# Designing a Minibinder Against a Bacillaceae Cupin

The site on this cupin domain-containing protein from Bacillaceae poses a problem of mixed chemistry. Its strands place valine and leucine beside lysine and arginine, so a partner must cover greasy side chains while accommodating charges.

Target sequence: MYYVPNSYSYHPHNTVPIYRQSVYSTQNYSFFQPMNRQVPVALTDYGGQPFVVNIHQATLRNDTYRTALWTGSQFQITLMSLNKGEDIGLQMFPDIDVFLHVSQGKGLVQMGKDQNHIDFVRKIDPQTAIIVPAGMWNNIVNVGDGPLKLYSIYAPPNHPIGTIYATKEQAYTADGHG

Starting binder: MRFDEAFLTEPERMAALLEELKELLIDFDDEDIHDEIFDMIDEGANSPEGLRAIIERLEEYRRRQ

This is the structural model for those sequences.
Amino acid sequence: MYYVPNSYSYHPHNTVPIYRQSVYSTQNYSFFQPMNRQVPVALTDYGGQPFVVNIHQATLRNDTYRTALWTGSQFQITLMSLNKGEDIGLQMFPDIDVFLHVSQGKGLVQMGKDQNHIDFVRKIDPQTAIIVPAGMWNNIVNVGDGPLKLYSIYAPPNHPIGTIYATKEQAYTADGHG
Amino acid sequence: MRFDEAFLTEPERMAALLEELKELLIDFDDEDIHDEIFDMIDEGANSPEGLRAIIERLEEYRRRQ
Repeated sequence: MYYVPNSYSYHPHNTVPIYRQSVYSTQNYSFFQPMNRQVPVALTDYGGQPFVVNIHQATLRNDTYRTALWTGSQFQITLMSLNKGEDIGLQMFPDIDVFLHVSQGKGLVQMGKDQNHIDFVRKIDPQTAIIVPAGMWNNIVNVGDGPLKLYSIYAPPNHPIGTIYATKEQAYTADGHG
Repeated sequence: MRFDEAFLTEPERMAALLEELKELLIDFDDEDIHDEIFDMIDEGANSPEGLRAIIERLEEYRRRQ
């Protein structure tokens, strides 16, 4: 029996563009260019556009259960934060390979070829890569004192473009069943 | 041991022991003990016997609190 978090905190990092109409009309400072100093990358789905990001810092800044950061035709990047005691839930994708990378926290990963036969268990902590081949049952549990923060790559994409789930509860309700 | 393993298959024993271990680790907040337990997990958490030894070690620490 695994522990379910008793609360969640919602931080709507608004992914909506912060502004800007083309109010800067003219020929001066172009509103098509960054200001003197680049603000932190907004945590929103950039679709299949060319994209460069400090993925470690983006992962650390994310407080949602899952936020899609980039969704292309071949793979999708999401950011995740699990509360203390929270897990992703035992799951399997028959035709999707999943890569995950731990940026913060401490956890356990479990894998097996059958949901009733878990025979691969390992510690995960910062700088750990987790490779889940298609067809492998897996779960990740936060057993540390604070948030477990990861980013993931689904190949091919798994979640709807622009997905933001503030909590695990919301993710389950919105996807229904996957 | 929290349950009677005589009635369980090996995968069922693994699942039950893994759940017990997860519950104990979530309740424990001593980093040095966590580090020792995680080293044991990486070396021996692939069998019921290995998990049982790890759980017993963690329970020892709990009793000395």

All structures and binding effects here are computed, with no experimental measurements behind them. The helical binder has 65 residues, so higher residue numbers always belong to the target. Each trial changes the best design so far, called the template.

## Trial 1: K22T

K22 sits in helix 1 of the starting binder, which has no reliable placement on the target. The K22T variant is predicted to perform better and becomes the template. The binder now docks, with T22 against target V141. A short, uncharged side chain probably suits that valine better than lysine does.

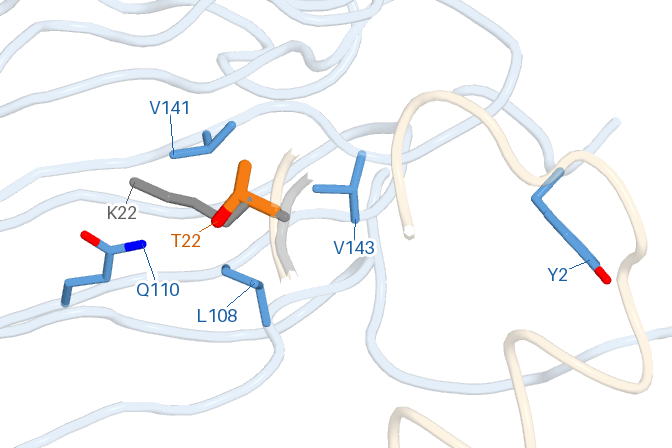
K22T near target L108, Q110, V141 and V143, with the old side chain gray, the new one orange and target residues blue. Throughout, dashed lines are the polar contacts of just the one model drawn; a bond that most other predictions lack is treated as absent in the text.

## Trial 2: F38E and A45V

F38, in helix 2, rests against target K106, K123 and V143, while loop residue A45 meets V121. The modelled interaction loses much of its strength against the template, and the docking becomes uncertain. Glutamate might pair with a lysine, but probably cannot replace the ring's nonpolar surface. A45V may also contribute.

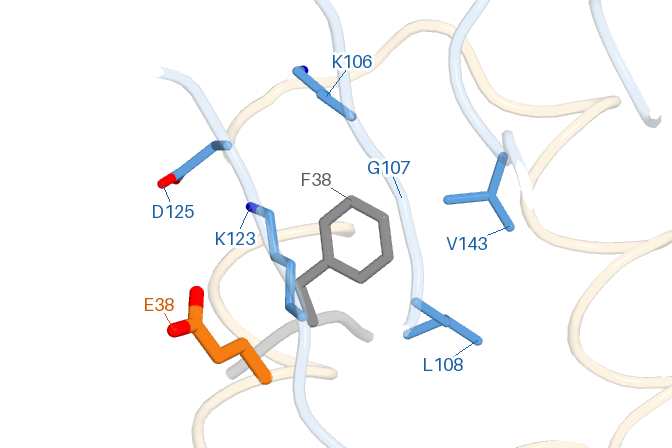
F38E near target K106, L108, K123 and V143.

## Trial 3: L25K and F38A

L25, in helix 1, shares target V143 with F38. This variant is predicted to be a far weaker binder than the template, with no dependable placement. Adding a charge and removing a ring could each spoil the hydrophobic cover over V143.

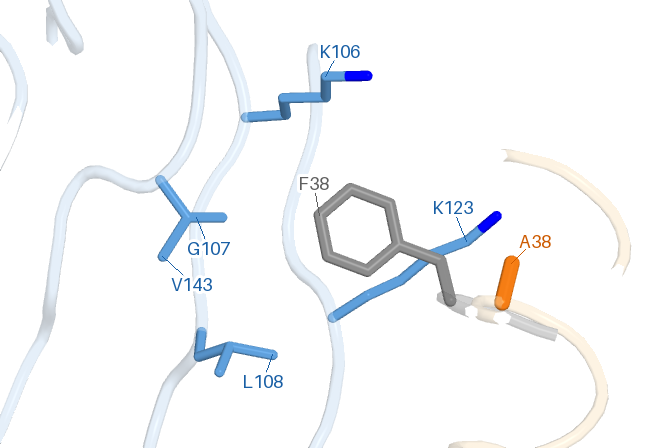
F38A, laid onto the earlier design's pose, near target K106, K123 and V143.

## Trial 4: E31Q and F38Q

E31, in helix 2, forms a salt bridge with target K106 but lies near the like-charged D145. F38 again covers K106, K123 and V143. The variant is predicted to perform far worse, and no clear docking emerges. Losing hydrophobic bulk at 38 is a recurring suspect, though the lost charge at 31 may matter too.

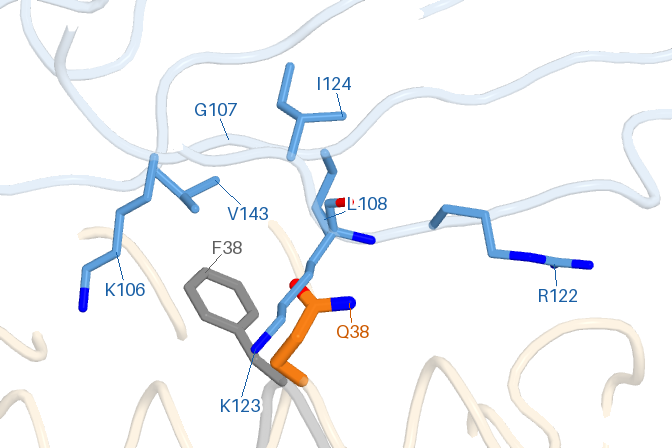
F38Q, laid onto the earlier design's pose, near target K106, K123 and V143.

## Trial 5: L25T and H34F

L25 touches target V143, and H34, in helix 2, hydrogen-bonds to K106. The computed interaction is far weaker than the template's, and the placement is unreliable. Threonine offers less nonpolar surface and phenylalanine cannot make that hydrogen bond, so either could be responsible.

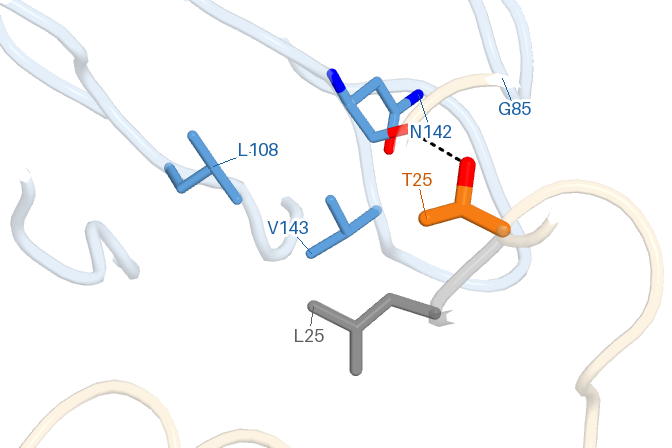
L25T near target G85, L108 and V143.

## Trial 6: P11T and L18W

In helix 1, P11 grazes target N116 and H117, while L18 lies against I118 and V121. Predicted binding is about the same, and the template stays. T11 brushes D119, and W18 meets L108 and V121. Binder D35 gains a salt bridge to K106, but I41 loses L108 and R122, and D42 loses its hydrogen bond to K123. Gains and losses appear to cancel.

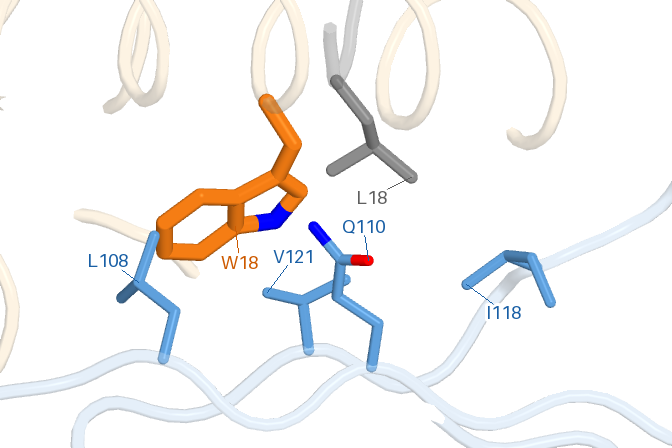
L18W near target L108, Q110, I118 and V121.

## Trial 7: M40E

M40, in helix 2, has no steady contact with the target. The M40E variant is predicted to perform worse, and its docking is uncertain. Interface contacts do not explain this. Perhaps methionine supports the binder's fold, or another acid is unwelcome on an already acidic helix.

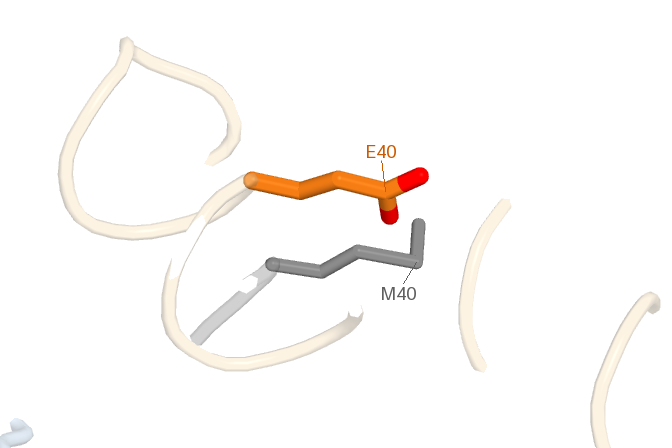
M40E, with no target residue close enough to be drawn.

## Trial 8: F38L and D42N

F38 covers target K106, K123 and V143. D42, one turn along, touches K123 and hydrogen-bonds to its backbone. The modelled interaction gains strength, and both changes enter the template.

L38 keeps the lysines but loses V143, and N42 preserves the aspartate's contacts. Elsewhere, binder P11 settles against H117, D35 pairs with K106, and I41 reaches V121. Leucine plausibly still covers the lysines' carbon chains, while an amide hydrogen-bonds to backbone without carrying a charge. Neither change can take the credit alone.

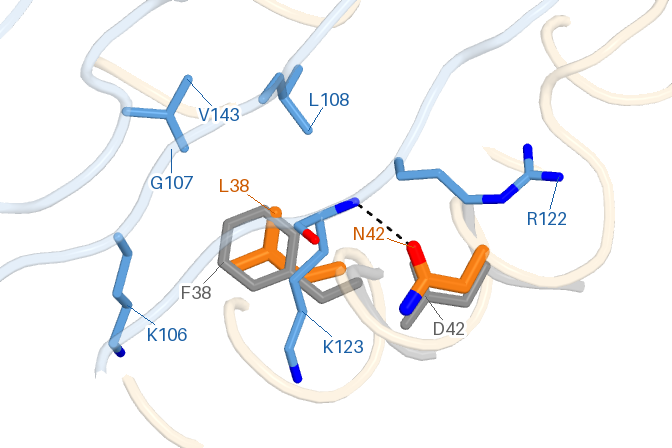
F38L and D42N near target K106, R122, K123 and V143.

## Trial 9: A15I and I41V

A15, in helix 1, makes no lasting contact, while I41, in helix 2, meets target L108, V121 and R122. The variant is predicted to be a stronger binder and becomes the template. I15 reaches N116, and V41 keeps the isoleucine's partners. Binder L38 adds L108 and V143, and I26 forms a backbone hydrogen bond with K84. Growing one side chain while trimming another may seat the helices more closely.

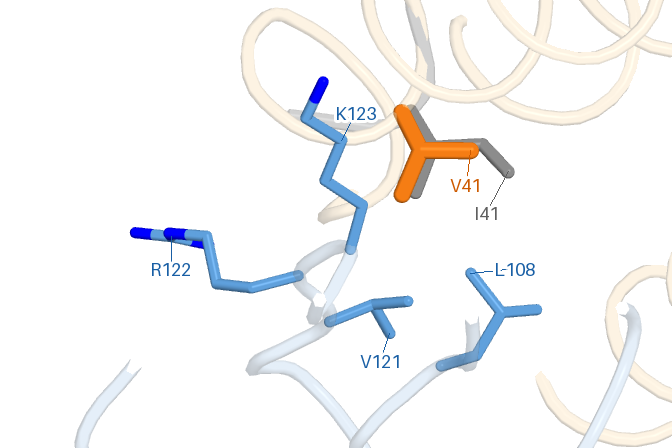
I41V near target L108, V121, R122 and K123.

## Trial 10: M14F and T22I

M14, in helix 1, only skims target I118, D119 and V121, and T22 touches V141. The variant is predicted to perform better, so both changes carry forward. F14 lies against I118 and V121, and I22 retains V141. Binder I15 gains I118, L18 trades I118 for Q110, and N46 loses its contacts with D119 and V121. The ring's fuller hydrophobic contact is a plausible, though unisolated, cause.

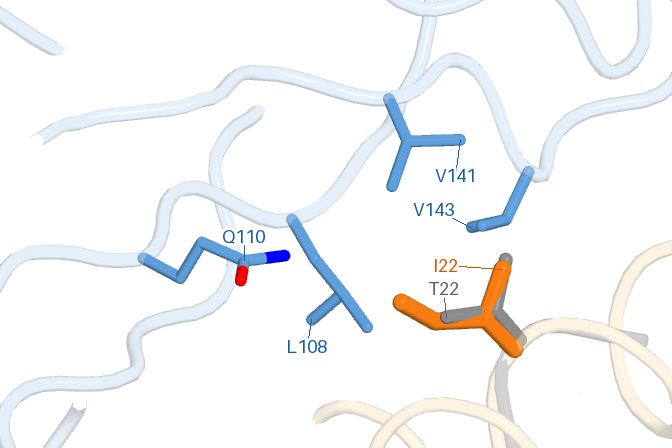
T22I near target L108, Q110, V141 and V143.

## Trial 11: P11V

P11, early in helix 1, rests against target H117. The computed interaction loses a great deal of strength, and the binder has no settled placement. Proline may shape the helix start for this contact. Yet threonine was tolerated alongside L18W in an earlier template, so any need for proline seems to depend on context.

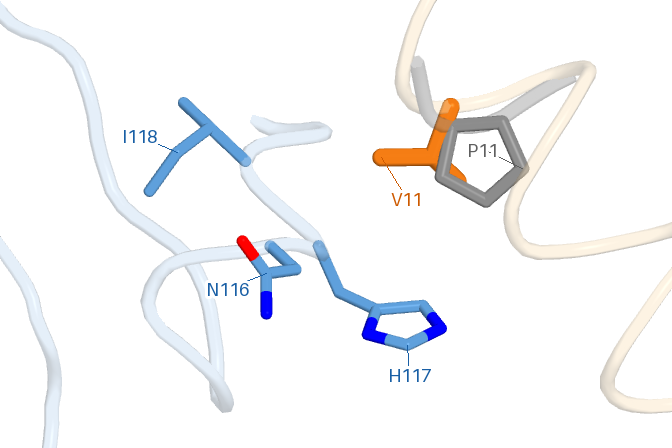
P11V near target N116, H117 and I118.

## Trial 12: E31D and L38M

E31 pairs with target K106 near D145, and L38 touches K106, L108, K123 and V143. The variant is predicted to bind much like the template, which stays. D31 loses the salt bridge and remains near D145, while M38 keeps every partner except K106. That bridge seems dispensable here, and methionine appears to supply adequate hydrophobic bulk.

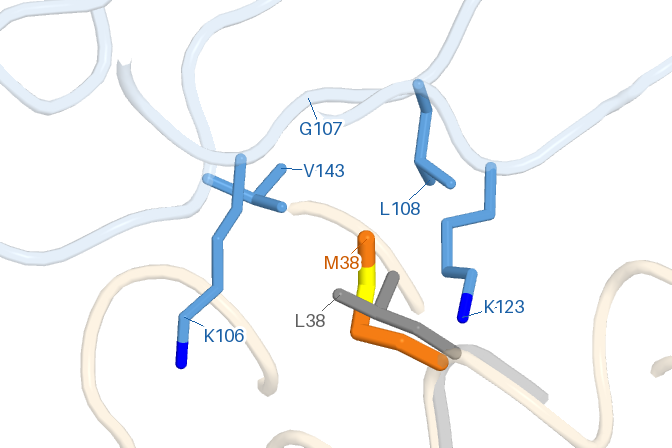
L38M near target K106, L108, K123 and V143.

## Trial 13: L18M, L25I, D29E and E31S

L18 touches target Q110 and V121, L25 meets V143, loop residue D29 grazes D145, and E31 pairs with K106. The variant is predicted to perform far worse. Yet M18 adds I118, I25 keeps V143, and E29 forms a salt bridge with K84. S31 loses contact, but that bridge seemed expendable in the previous trial. The contacts do not explain so large a drop.

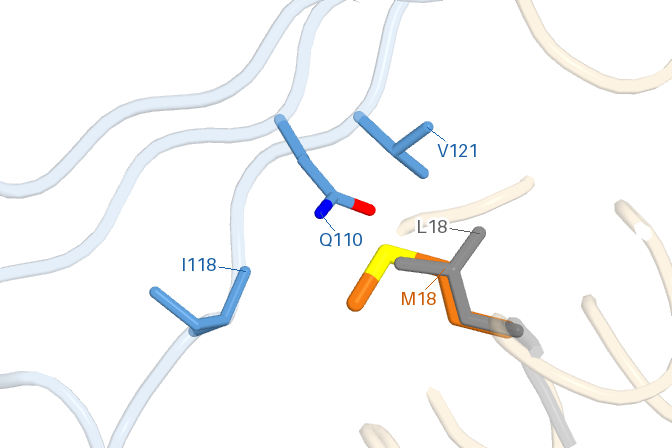
L18M near target Q110, I118 and V121.

## Trial 14: I22T, F28E, L38F and A53E

I22 touches target V141, and L38 covers K106, L108, K123 and V143. Loop residue F28 brushes D145, while A53, in helix 3, has no steady contact. The modelled interaction strengthens, and all four changes join the template.

T22 and F38 keep their predecessors' partners, and neither new glutamate holds a target contact. Binder V41 trades V121 for K123, N42 gains R122, and E31 loses its salt bridge. The restored ring may fill its site better, or the added acids may complement the target's basic residues from a distance.

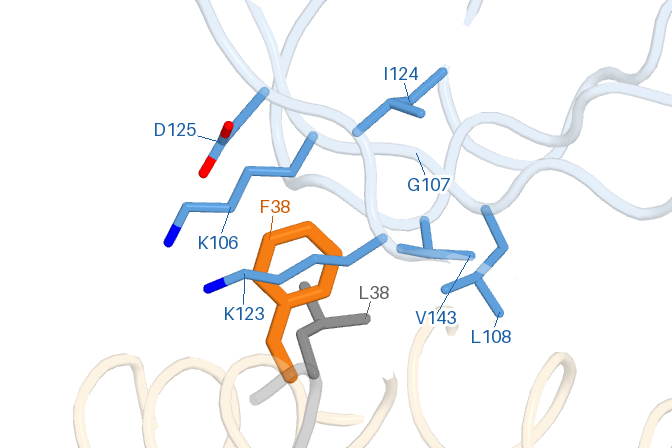
L38F near target K106, L108, K123 and V143.

## Trial 15: I26L, E31A, A45I and N46G

I26, in helix 1, meets target G85 and V143, and E31 now has no steady partner. In the loop, A45 touches V121 and N46 skims R122. This variant is predicted to be a far weaker binder. L26 adds K84, A31 stays unengaged, I45 keeps V121, and G46 grazes D119. These contacts reveal no clear cause, although crowding at 45 or a looser loop could contribute.

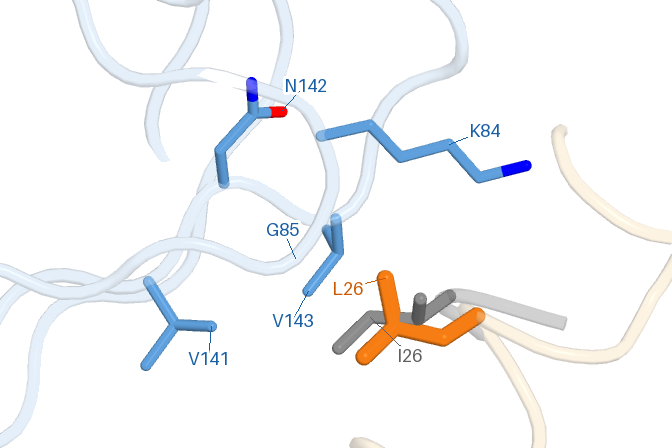
I26L near target K84, G85 and V143.

## Trial 16: T22I, E31K, H34F and F38M

T22 touches target V141, E31 is unengaged, H34 hydrogen-bonds to the V143 backbone, and F38 covers K106, L108, K123 and V143. The variant is predicted to perform far worse, with no reliable docking. Earlier designs tolerated I22 and M38, so suspicion falls on losing the histidine's hydrogen bond or placing a positive charge near K106.

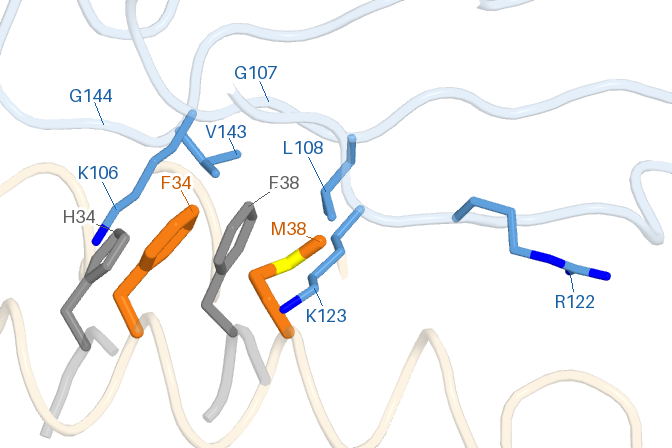
F38M and H34F, laid onto the earlier design's pose, near target K106, K123 and V143.

## Trial 17: E31I and D35P

E31 has no steady partner, while D35, in helix 2, forms a salt bridge with target K106. The computed interaction weakens sharply, and the placement becomes uncertain. Proline removes the charge and tends to disrupt helices, making D35P the likelier cause.

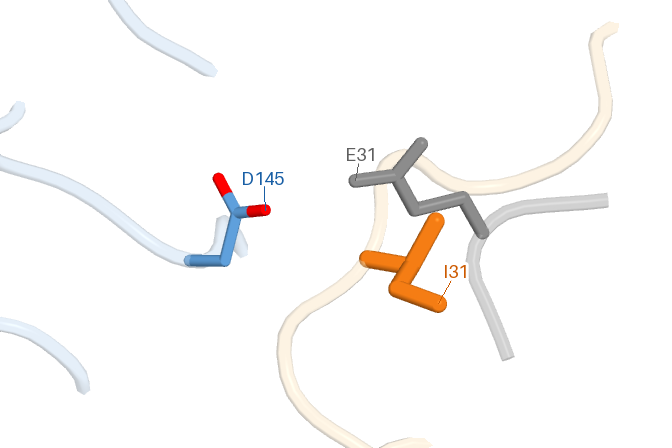
E31I, laid onto the earlier design's pose, near target D145.

## Trial 18: F14K and F38M

F14 lies against target I118 and V121, and F38 covers K106, L108, K123 and V143. The variant is predicted to bind far more weakly than the template. K14 only grazes I118 and D119, M38 loses K106, and binder V41 loses K123. Since M38 was tolerated earlier, putting lysine on a hydrophobic patch probably does more of the damage.

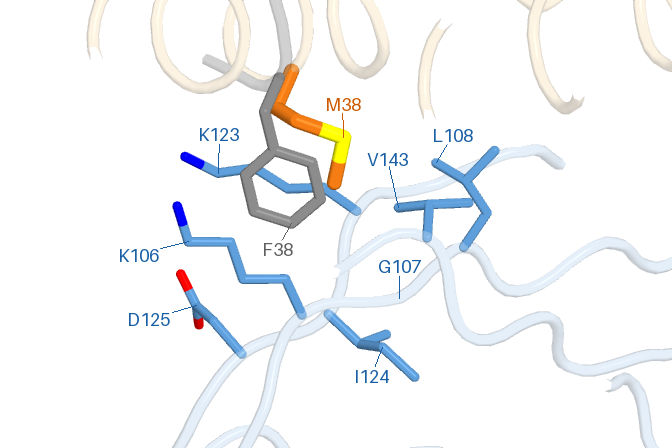
F38M near target K106, L108, K123 and V143.

## The final design

The best design comes from trial 14. It carries M14F, A15I, K22T, F28E, I41V, D42N and A53E, docks with confidence, and is predicted to bind far better than the start.

Final binder: MRFDEAFLTEPERFIALLEELTELLIDEDDEDIHDEIFDMVNEGANSPEGLREIIERLEEYRRRQ

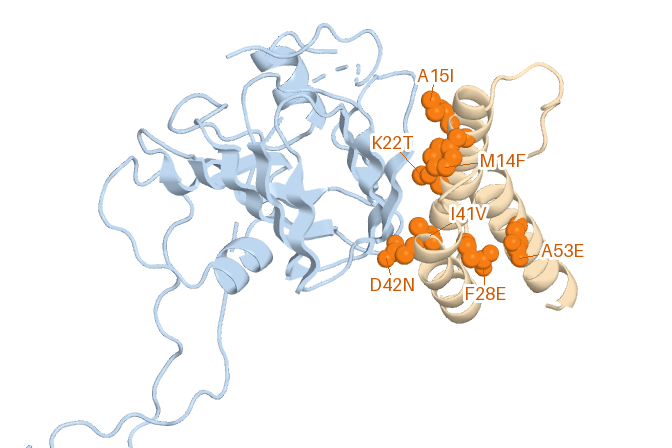
The final complex, with the target pale blue, the binder pale orange and side chains that differ from the start as orange spheres.

## What this target wants

The predictions favor a largely hydrophobic face on helix 1. Binder P11 meets target H117, while F14, I15 and L18 together cover I118 and V121. An uncharged threonine or isoleucine at 22 suits V141, and L25 and I26 cover V143.

On helix 2, they favor a large hydrophobic residue at 38, phenylalanine in the best design, with V41 against L108 and a small A45 against V121. Polar groups border this patch. H34 and N42 hydrogen-bond to the backbones of V143 and K123, while D35 and D39 pair with K106 and K123.

The single changes to avoid are P11V and M40E. Combined changes also argue, less directly, against lysine at 14 or 25, small or polar residues at 38, phenylalanine at 34, proline at 35 and extra bulk at 45.